User: These are the two sequences I'm starting from.
Target, an N-acetyltransferase domain-containing protein from Desulfovibrio: MPDAQPSTFTVLAHIPGVRTLTEERLAELWFRLSDERLVESLFHDGGVRNVGEFIAFMESGKVYCYAVYLEGVAVAFTWLNNFAGRAAMIHFAVLAAGRGVKAEVGRFVVHFLLHGRDSGGNYCLDALYGLTPEPYAHVLRFIRRLGFRRMGSIPGAVVIRKMEDEPPRYVGGIVSVCTRESMEMLKR
Starting binder, a 64-residue miniprotein: MNYDQLVIVAVPNPDDPDEFGYIIILIDKDGNAEISKKDKYEVDIEKDEDNVVIAVTAKPKKKK

Predicted complex (target, then binder):
């Protein structure tokens, strides 16, 4: 019984100072996210509602963005913000083309982000954290397979705003954290 | 050197099959590429007429 070959992923890293994704590619990613109805869950606070706001958000200097491709087709999109010390909030979307490799691409992204080193040889990050809106608690099962552990819940921590002219709704935020140690525990 | 593009390619790690290997590709504004692990991988970078990366393939080199 042969083992499955691991997928070869190509990551276009679009981070402050390195604009790997053209505006055209950023627009393509936006419309893929929109067509697949992922925008509402990813930008649930209503802060990014159209392609122009998406491009501005990714170009803000506060976001580290990574588009993941498999054989030339976008399969996942991830970004970091809300940096706190040596931790960052991670956001992750698997596109329809990536459905068959969801866990594999998730493990790759988390491993890649936690093992990056600066010029002094120190890890850039020690932790990735997620803040999951309570209505979307079902995603916790998936991210546990990536090495995330639930740390607790903060009442009212998440803003949900579907329309600009609607009042915001505040829901609980579930905090999950992934570290290199928690990833090592997955191997057991 | 100032770089316009950063591409990371995940490949099977020939020294540890349970881990990813990473090839780091940095491309400047003129299309010149610095590629890590060129001694272990044959890397082909497809770019458009503006030197924007379209696709990357990487295969282990045969032992010499």
């Amino acid at each position: 019984m042969p083992d499955a070959q691991p997928s070869t992923f190509t990551v276009l890293a679009h981070i402050p100072g390195v604009r790997t994704l053209t505006e055209e590619r950023l627009a393509e990613l936006w419309f893929r996210l929109s067509d697949e109805r992922l925008v509402e869950s990813l930008f649930h606070d209503g802060g990014v509602r159209n392609v122009g706001e998406f491009i501005a958000f990714m170009e803000s200097g506060k976001v580290y963005c990574y588009a993941v491709y498999l054989e030339g087709v976008a399969v996942a999109f991830t970004w970091l913000n809300n940096f706190a010390g040596r931790a960052a909030m991670i956001h992750f979307a698997v596109l329809a083309a990536g459905r068959g490799v969801k866990a594999e691409v998730g493990r790759f992204v988390v491993h890649f982000l936690l093992h990056g080193r600066d010029s002094g040889g120190n890890y850039c990050l020690d932790a990735l954290y997620g803040l999951t809106p309570e209505p979307y608690a079902h995603v916790l099962r998936f991210i546990r397979r990536l090495g995330f552990r639930r740390m607790g819940s903060i009442p009212g921590a998440v803003v949900i705003r579907k329309m600009e002219d609607e009042p915001p709704r505040y829901v609980g935020g579930i905090v999950s954290v992934c570290t290199r140690e928690s990833m090592e525990m997955l191997k057991r | 050197m100032n770089y316009d593009q950063l591409v990371i390619v995940a490949v099977p790690n020939p020294d540890d099959p349970d881990e990813f290997g990473y090839i780091i590709i940095l491309i400047d504004k003129d299309g010149n590429a610095e590629i890590s692990k060129k001694d272990k991988y044959e890397v082909d970078i497809e770019k458009d007429e503006d030197n924007v990366v379209i696709a990357v393939t990487a295969k282990p080199k045969k032992k010499k």
Where on the target does this binder sit, and what holds it there?

Reply: It sits on an edge made largely of the target's Phe9 to Ala13 strand, flanked by the loop residues Pro6 to Thr8 and Ile15 to Thr22, and by a helix carrying Phe108, His111 and Phe112. The binder's first strand lies along the target strand. Its Leu6, Ile8 and Ala10 form backbone-to-backbone hydrogen bonds with target Ala13, Val11 and Phe9, while Val7 packs against Leu12. From the binder's second strand, Phe20 and Tyr22 reach the helix: Phe20 rests on Phe108, and Tyr22 contacts Phe108, His111 and Phe112 and hydrogen-bonds to His111. Just before that strand, Glu19 forms a salt bridge with target Lys187 and a hydrogen bond with His111. Farther along the binder, Val52 touches Thr22. Both the structures and the outcomes we'll discuss are computed; no experiment has tested any of them, so read every effect as a prediction.

User: Take the mutant Q5R/A10V/I54T first. Gln5 and Ala10 are on the binder's first strand, and Ile54 is on its last. What happens?

Reply: Computed binding goes down sharply, so the starting design remains the running best. Before the change, Gln5 packs on target Thr20, Ala10 pairs with Phe9 through its backbone and touches Phe108, and Ile54 only grazes Arg25. With all three mutations, the model no longer settles on a reliable placement of the binder, so there are no new contacts to interpret. The three changes arrive together, and the result can't be pinned on any one of them.

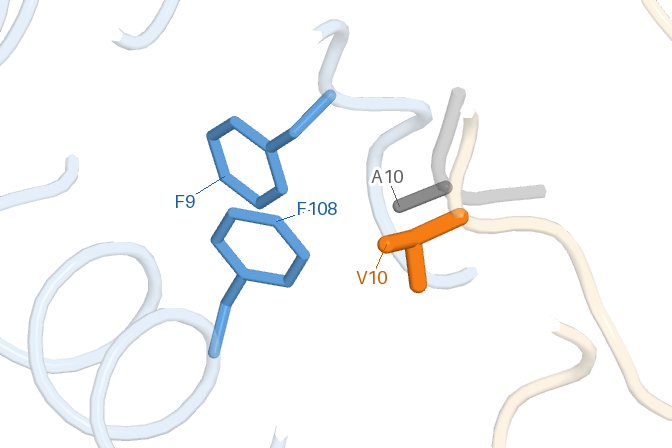
Close-up of A10V, with the old side chain in gray, the new one in orange and target residues Phe9 and Phe108 in blue. The close-ups each come from a single predicted structure, whose polar contacts are dashed; the discussion ignores those that don't recur across predictions.

User: Now V9H, also on the first strand, between Ile8 and Ala10?

Reply: This one is predicted to be beneficial, and V9H becomes the running best. Val9 has only light contact with target Thr8, Phe9 and Thr10. His9 packs on Thr8 and hydrogen-bonds to Thr10. A likely reason is polarity: histidine can hydrogen-bond to a threonine, and valine's side chain cannot. The surroundings shift too. Ala10 now also packs on Thr8 and Phe20 on Arg107, while Tyr22 exchanges its hydrogen bond to His111 for one to the backbone of His115.

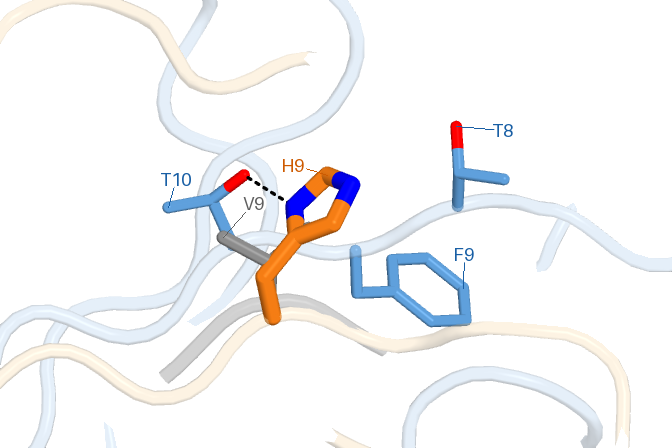
Close-up of V9H beside target residues Thr8, Phe9 and Thr10.

User: With His9 in place, what does D4L/D48E/V52F do? Asp4 is at the start of the first strand, and the other two are in loops.

Reply: The modelled interaction gets much weaker, and the V9H design stays the running best. In that design Asp4 sits lightly against target Val18, Arg19 and Thr20, Asp48 forms a salt bridge with Arg25, and Val52 packs on the same arginine. The mutant has no dependable predicted pose, so the fate of those contacts is unknown. D48E keeps the negative charge, which makes charge loss at that position an unlikely explanation, but nothing here separates the three mutations.

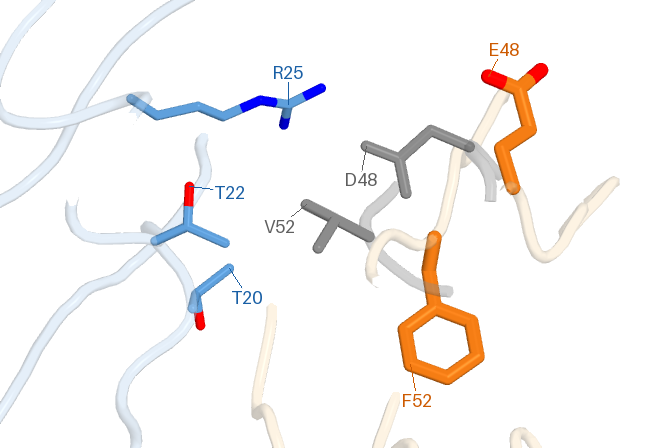
Close-up of V52F and D48E, laid onto the earlier design's pose, with target residues Thr20, Thr22 and Arg25.

User: And A10I on its own? That puts a larger hydrophobic side chain where the first strand passes Phe9 and Phe108.

Reply: It is predicted to be deleterious, a plain loss rather than a collapse, so alanine stays. Ala10 packs on target Thr8, Phe9 and Phe108. Ile10 keeps the backbone pairing with Phe9 and the contact with Phe108, and it adds Phe112, but it gives up packing on Thr8 and Phe9. The extra bulk probably suits this spot less well than alanine's small side chain. Tyr22 regains its hydrogen bond to His111 in this mutant, which evidently doesn't make up the difference.

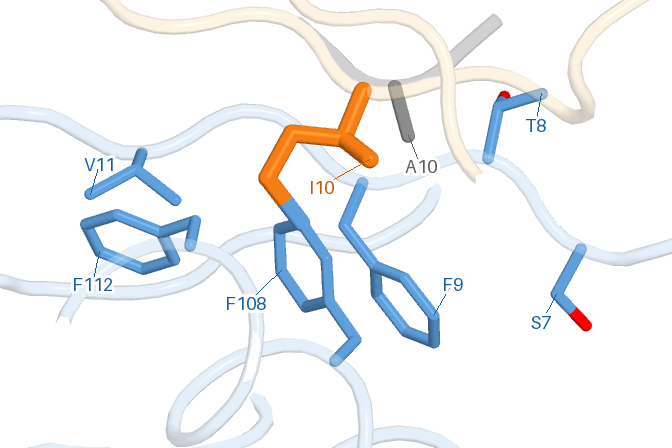
Close-up of A10I near target residues Ser7, Thr8, Phe9, Val11, Phe108 and Phe112.

User: What about I8V, a slightly smaller hydrophobic residue at the neighbouring first-strand position that pairs with Val11?

Reply: The prediction is neutral: computed binding hardly moves, and the running best is unchanged. Val8 keeps the backbone pairing with target Val11, while its side chain packs on Phe112 instead of Val11. Around it, Ala10 loses its packing on Thr8 and Phe9, but Tyr22 gains hydrogen bonds to His111 and to the backbone of Phe112. Isoleucine and valine are both hydrophobic and similar in shape, which probably explains why the swap is tolerated.

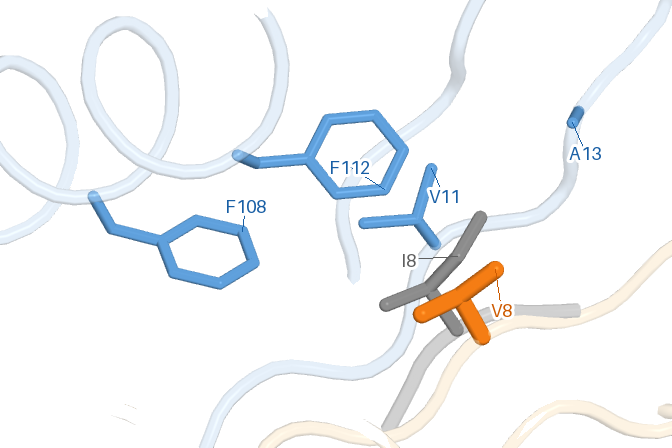
Close-up of I8V with target residues Val11, Ala13, Phe108 and Phe112.

User: Same position, but I8R, with a long, positively charged side chain?

Reply: Computed binding drops a long way, and Ile8 is retained. Ile8 sits against target Val11, among hydrophobic neighbours. With Arg8, the model finds no placement it can trust, so the new contacts can't be read. Since this is a single mutation, the loss does belong to it. The likely reason is that a charged side chain is poorly suited to a hydrophobic patch.

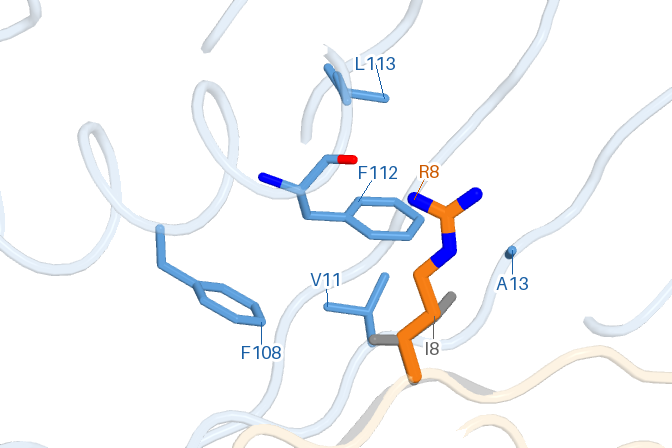
Close-up of I8R, laid onto the earlier design's pose, with target residues Val11, Ala13, Phe108, Phe112 and Leu113.

User: Moving to the second strand, what does F20W do where Phe20 faces the helix?

Reply: The modelled interaction gets stronger, and F20W joins V9H in the running best. Phe20 packs on target Arg107, Phe108 and His111. Trp20 keeps all three, extends to Pro6 and Glu104, and its side chain hydrogen-bonds to the backbone of Ser7. Tryptophan offers a larger aromatic surface plus a polar group that phenylalanine lacks, a reasonable explanation for the gain. Tyr22 also resumes packing on Phe108 and now hydrogen-bonds to His111 and the backbone of Phe112.

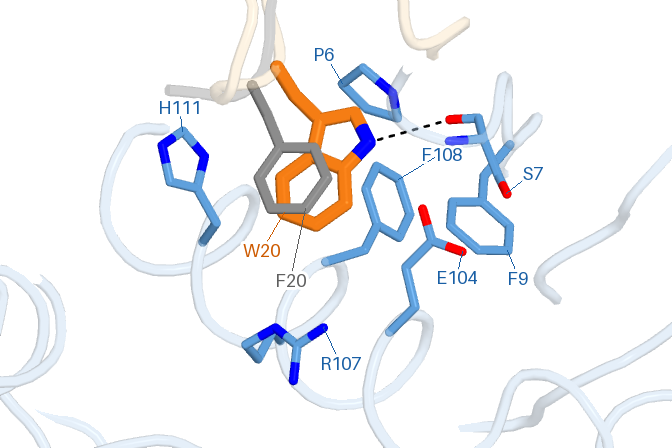
Close-up of F20W with target residues Pro6, Ser7, Phe9, Glu104, Arg107, Phe108 and His111.

User: From that design, how does Q5L/I8Y/Y22F fare? It touches two first-strand positions and the tyrosine on the second strand.

Reply: Computed binding falls steeply, and the running best holds. At the outset Gln5 packs on target Thr20, Ile8 pairs with and packs on Val11, and Tyr22 packs on Phe108, His111 and Phe112 while hydrogen-bonding to His111 and the backbone of Phe112. Y22F must remove the hydroxyl behind those two hydrogen bonds, but whether that drives the loss is unclear. The mutant lacks a trustworthy pose, and its three mutations aren't tested apart.

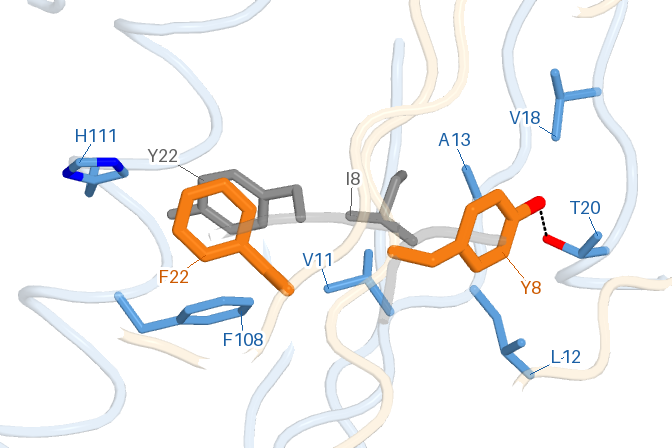
Close-up of I8Y and Y22F with target residues Val11, Leu12, Ala13, Val18, Thr20, Phe108 and His111.

User: N51G, in the loop just before Val52?

Reply: It is predicted to be neutral, so Asn51 stays. Neither asparagine nor glycine has a lasting contact with the target at this position, which fits the lack of effect.

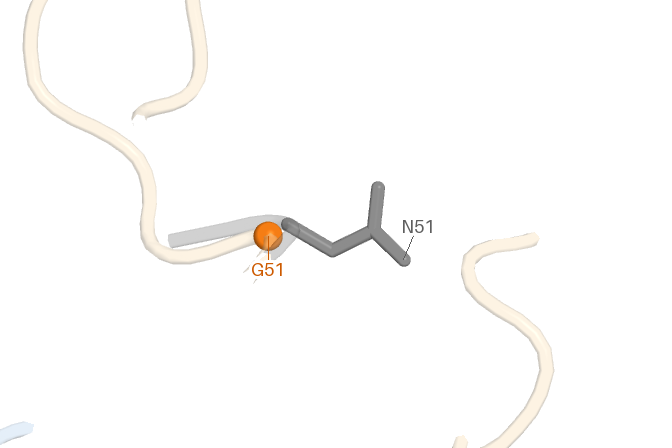
Close-up of N51G, where no target residue is near enough to be drawn.

User: Then V7R, back on the first strand, where Val7 meets Leu12?

Reply: This is strongly deleterious in the prediction, and Val7 remains in the running best. Arg7 still packs on target Leu12, as valine does. Elsewhere, His9 no longer packs on Thr8 and Val56 no longer packs on Thr10, while Trp20 gains contact with Phe9. A charged residue against a leucine is a plausible source of trouble, although the listed contacts change too little to account fully for so large a drop.

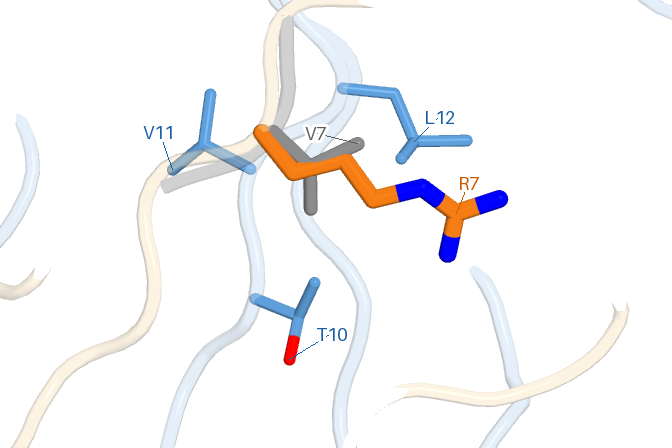
Close-up of V7R with target residues Thr10, Val11 and Leu12.

User: What does K40L do, in a loop on the binder?

Reply: Computed binding stays about level, and Lys40 is kept. Neither the lysine nor the leucine has a steady contact with the target, so a change in charge and polarity here has little at the interface to act on.

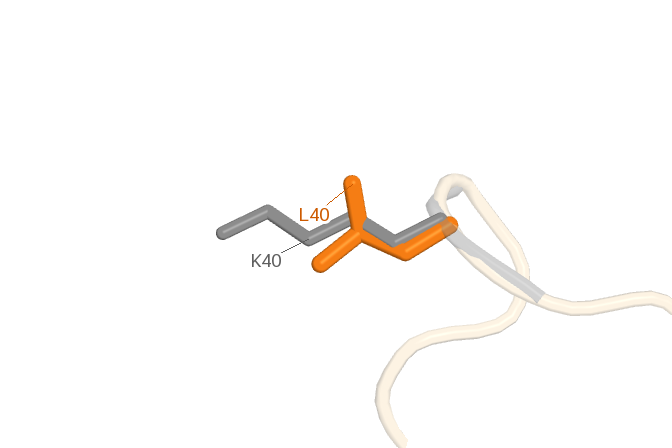
Close-up of K40L, with no target residue close enough to be shown.

User: And I8Q/A10E/D18Q, which changes two first-strand residues and one in the loop before Glu19?

Reply: The modelled interaction becomes far weaker, leaving the running best as it was. The backbone pairings survive: Gln8 with target Val11, and Glu10 with Phe9. Gln8 packs on Phe112 rather than Val11, and Glu10 stays on Phe108 and gains a side-chain hydrogen bond to the backbone of Phe9. Position 18 has no steady contact before or after. The striking loss is at Glu19, which gives up its salt bridge with Lys187 and its hydrogen bond to His111. Losing that charge pairing may contribute, but the mutations can't be ranked against one another.

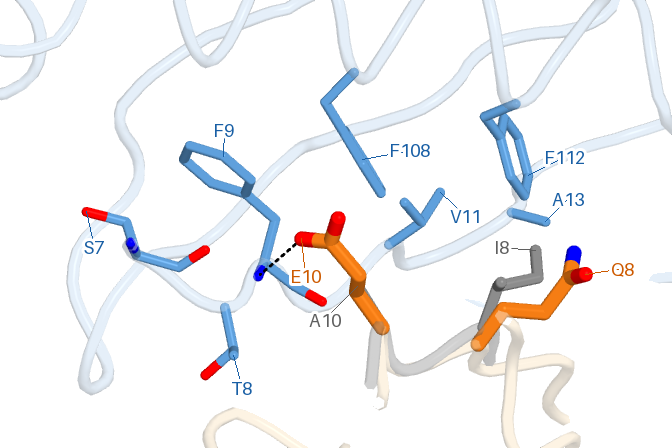
Close-up of A10E and I8Q with target residues Ser7, Thr8, Phe9, Val11, Ala13, Phe108 and Phe112.

User: How about D18Q/W20F/Y22F, which puts phenylalanine at both aromatic positions on the second strand?

Reply: Taken together, these are predicted to be neutral, and the running best keeps Asp18, Trp20 and Tyr22. Phe20 loses the side-chain hydrogen bond to the backbone of target Ser7 and the packing on Arg107 and His111, but it gains Phe9 and a hydrogen bond from its own backbone to His111. Phe22 loses both of tyrosine's hydrogen bonds yet still packs on Phe108, His111 and Phe112, and adds His115. Gln18 makes no steady contact. Retained aromatic packing probably offsets the lost polar contacts, though opposing effects of the separate mutations could also be hidden in the total.

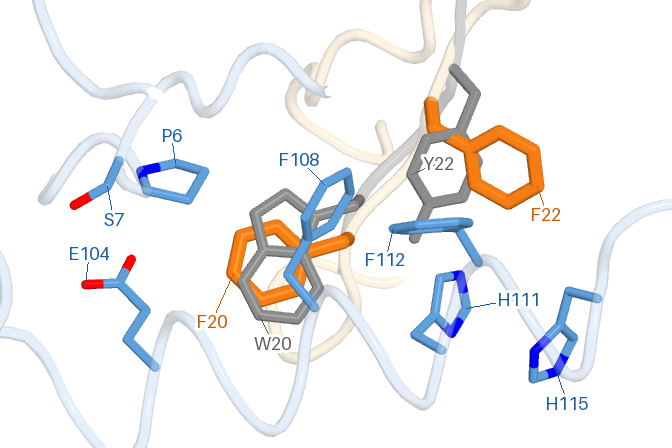
Close-up of W20F and Y22F with target residues Pro6, Ser7, Glu104, Phe108, His111, Phe112 and His115.

User: V52A, in the loop near Arg25?

Reply: Little changes in computed binding, so Val52 stays for now. Valine packs on target Arg25, whereas Ala52 merely brushes Thr22. The valine's packing therefore seems to contribute little, which is unsurprising for a small hydrophobic side chain against a charged residue.

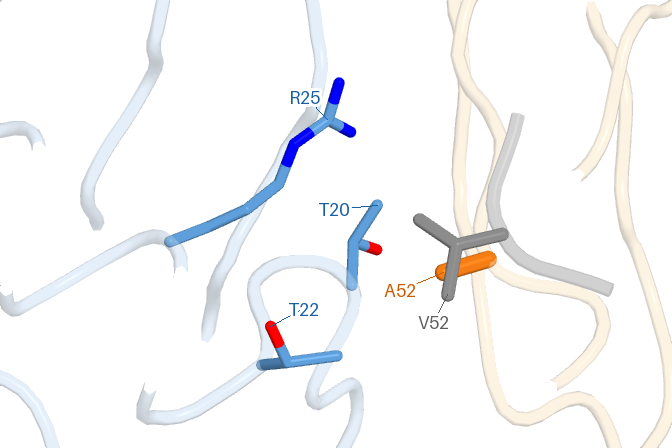
Close-up of V52A with target residues Thr20, Thr22 and Arg25.

User: What about G21V/I45L/V52R? Gly21 and Ile45 are on binder strands, and Val52 is that same loop residue.

Reply: Computed binding goes up, and all three mutations enter the running best. Positions 21 and 45 have no steady target contact before or after. Arg52 gives up the packing on target Arg25, but its side chain hydrogen-bonds to the backbone of Arg19 and Thr20, and it packs on Thr22. Those polar contacts, which valine cannot make, are the most visible candidate for the gain. Still, V52R isn't tested alone, and the other two could help through the binder's own fold. Pro12 also gains packing on Pro6, Ser7 and Thr8, while Ile8 and Ala10 lose some of theirs.

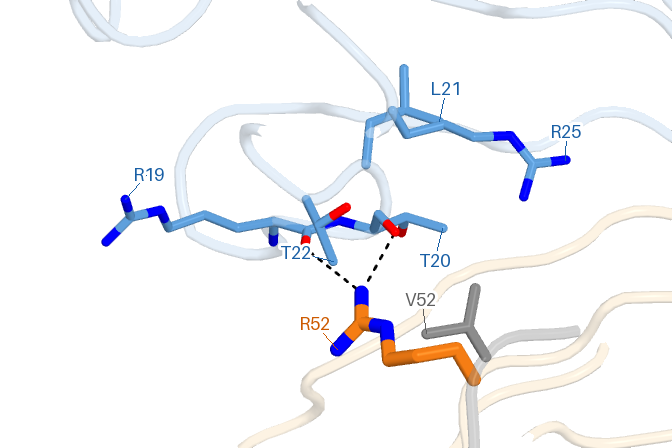
Close-up of V52R with target residues Arg19, Thr20, Leu21, Thr22 and Arg25.

User: And V11L, on the first strand between Ala10 and Pro12?

Reply: The prediction is neutral, and Val11 is kept. Both valine and leucine only skim target Thr8, and the one other change is that Ala10 picks up packing on Phe9. Swapping one hydrophobic side chain for another at so light a contact plausibly matters little.

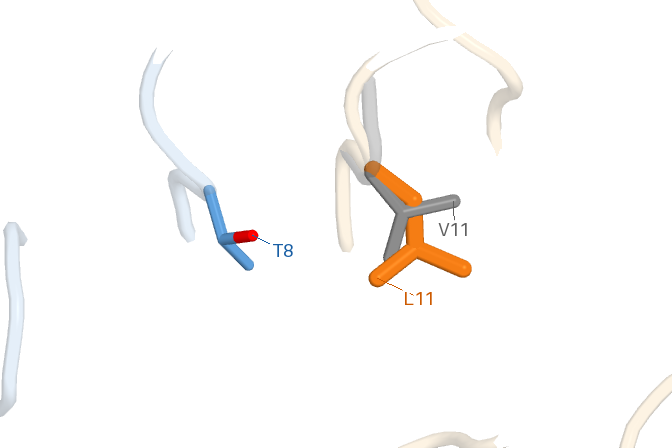
Close-up of V11L beside target residue Thr8.

User: So which design stands as the overall best, and how does it compare with the start?

Reply: It is the one carrying V9H, F20W, G21V, I45L and V52R. It is predicted to bind far better than the starting design, with a confidently modelled interface.
Final binder: MNYDQLVIHAVPNPDDPDEWVYIIILIDKDGNAEISKKDKYEVDLEKDEDNRVIAVTAKPKKKK

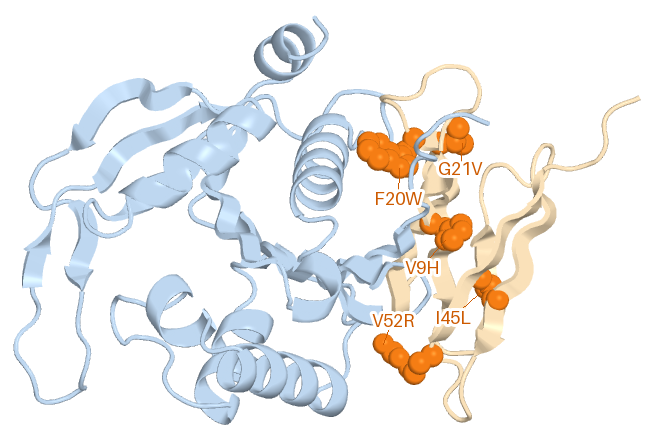
The whole final complex, with the target in pale blue, the binder in pale orange and the side chains that differ from the start shown as orange spheres.

User: What, then, does this target want from a binder?

Reply: The predictions favor a first strand that pairs with target Phe9 to Ala13 through Leu6, Ile8 and Ala10. Keep position 8 hydrophobic: isoleucine and valine score alike, while arginine is strongly unfavorable. Position 7 also favors valine over arginine against Leu12. At position 10, small alanine is preferred to isoleucine; valine and glutamate appear only in losing combinations, so their own effects are unsettled. Position 9 is different, favoring a histidine that can hydrogen-bond to Thr10.

On the second strand, the helix around Phe108 and His111 favors aromatic side chains. Tryptophan improves on phenylalanine at position 20 when tested alone, but the neutral combination with phenylalanine at both 20 and 22 leaves open how much its extra contacts matter later on. For the same reason, Tyr22's hydroxyl isn't shown to be essential. Glu19 is worth keeping for its salt bridge with Lys187, though no mutation tests it directly.

At position 52, arginine is promising for its reach to the backbone of Arg19 and Thr20, with credit still shared with G21V and I45L. Alanine matches valine there, and phenylalanine is seen only in a losing combination. Gln5, Asp4 and Asp48 likewise change only within losing groups, so the cautious choice is to leave them alone. Positions 40 and 51, which don't touch the target, tolerate the single changes tried. Above all, avoid placing a positive charge at positions 7 or 8, or extra bulk at position 10.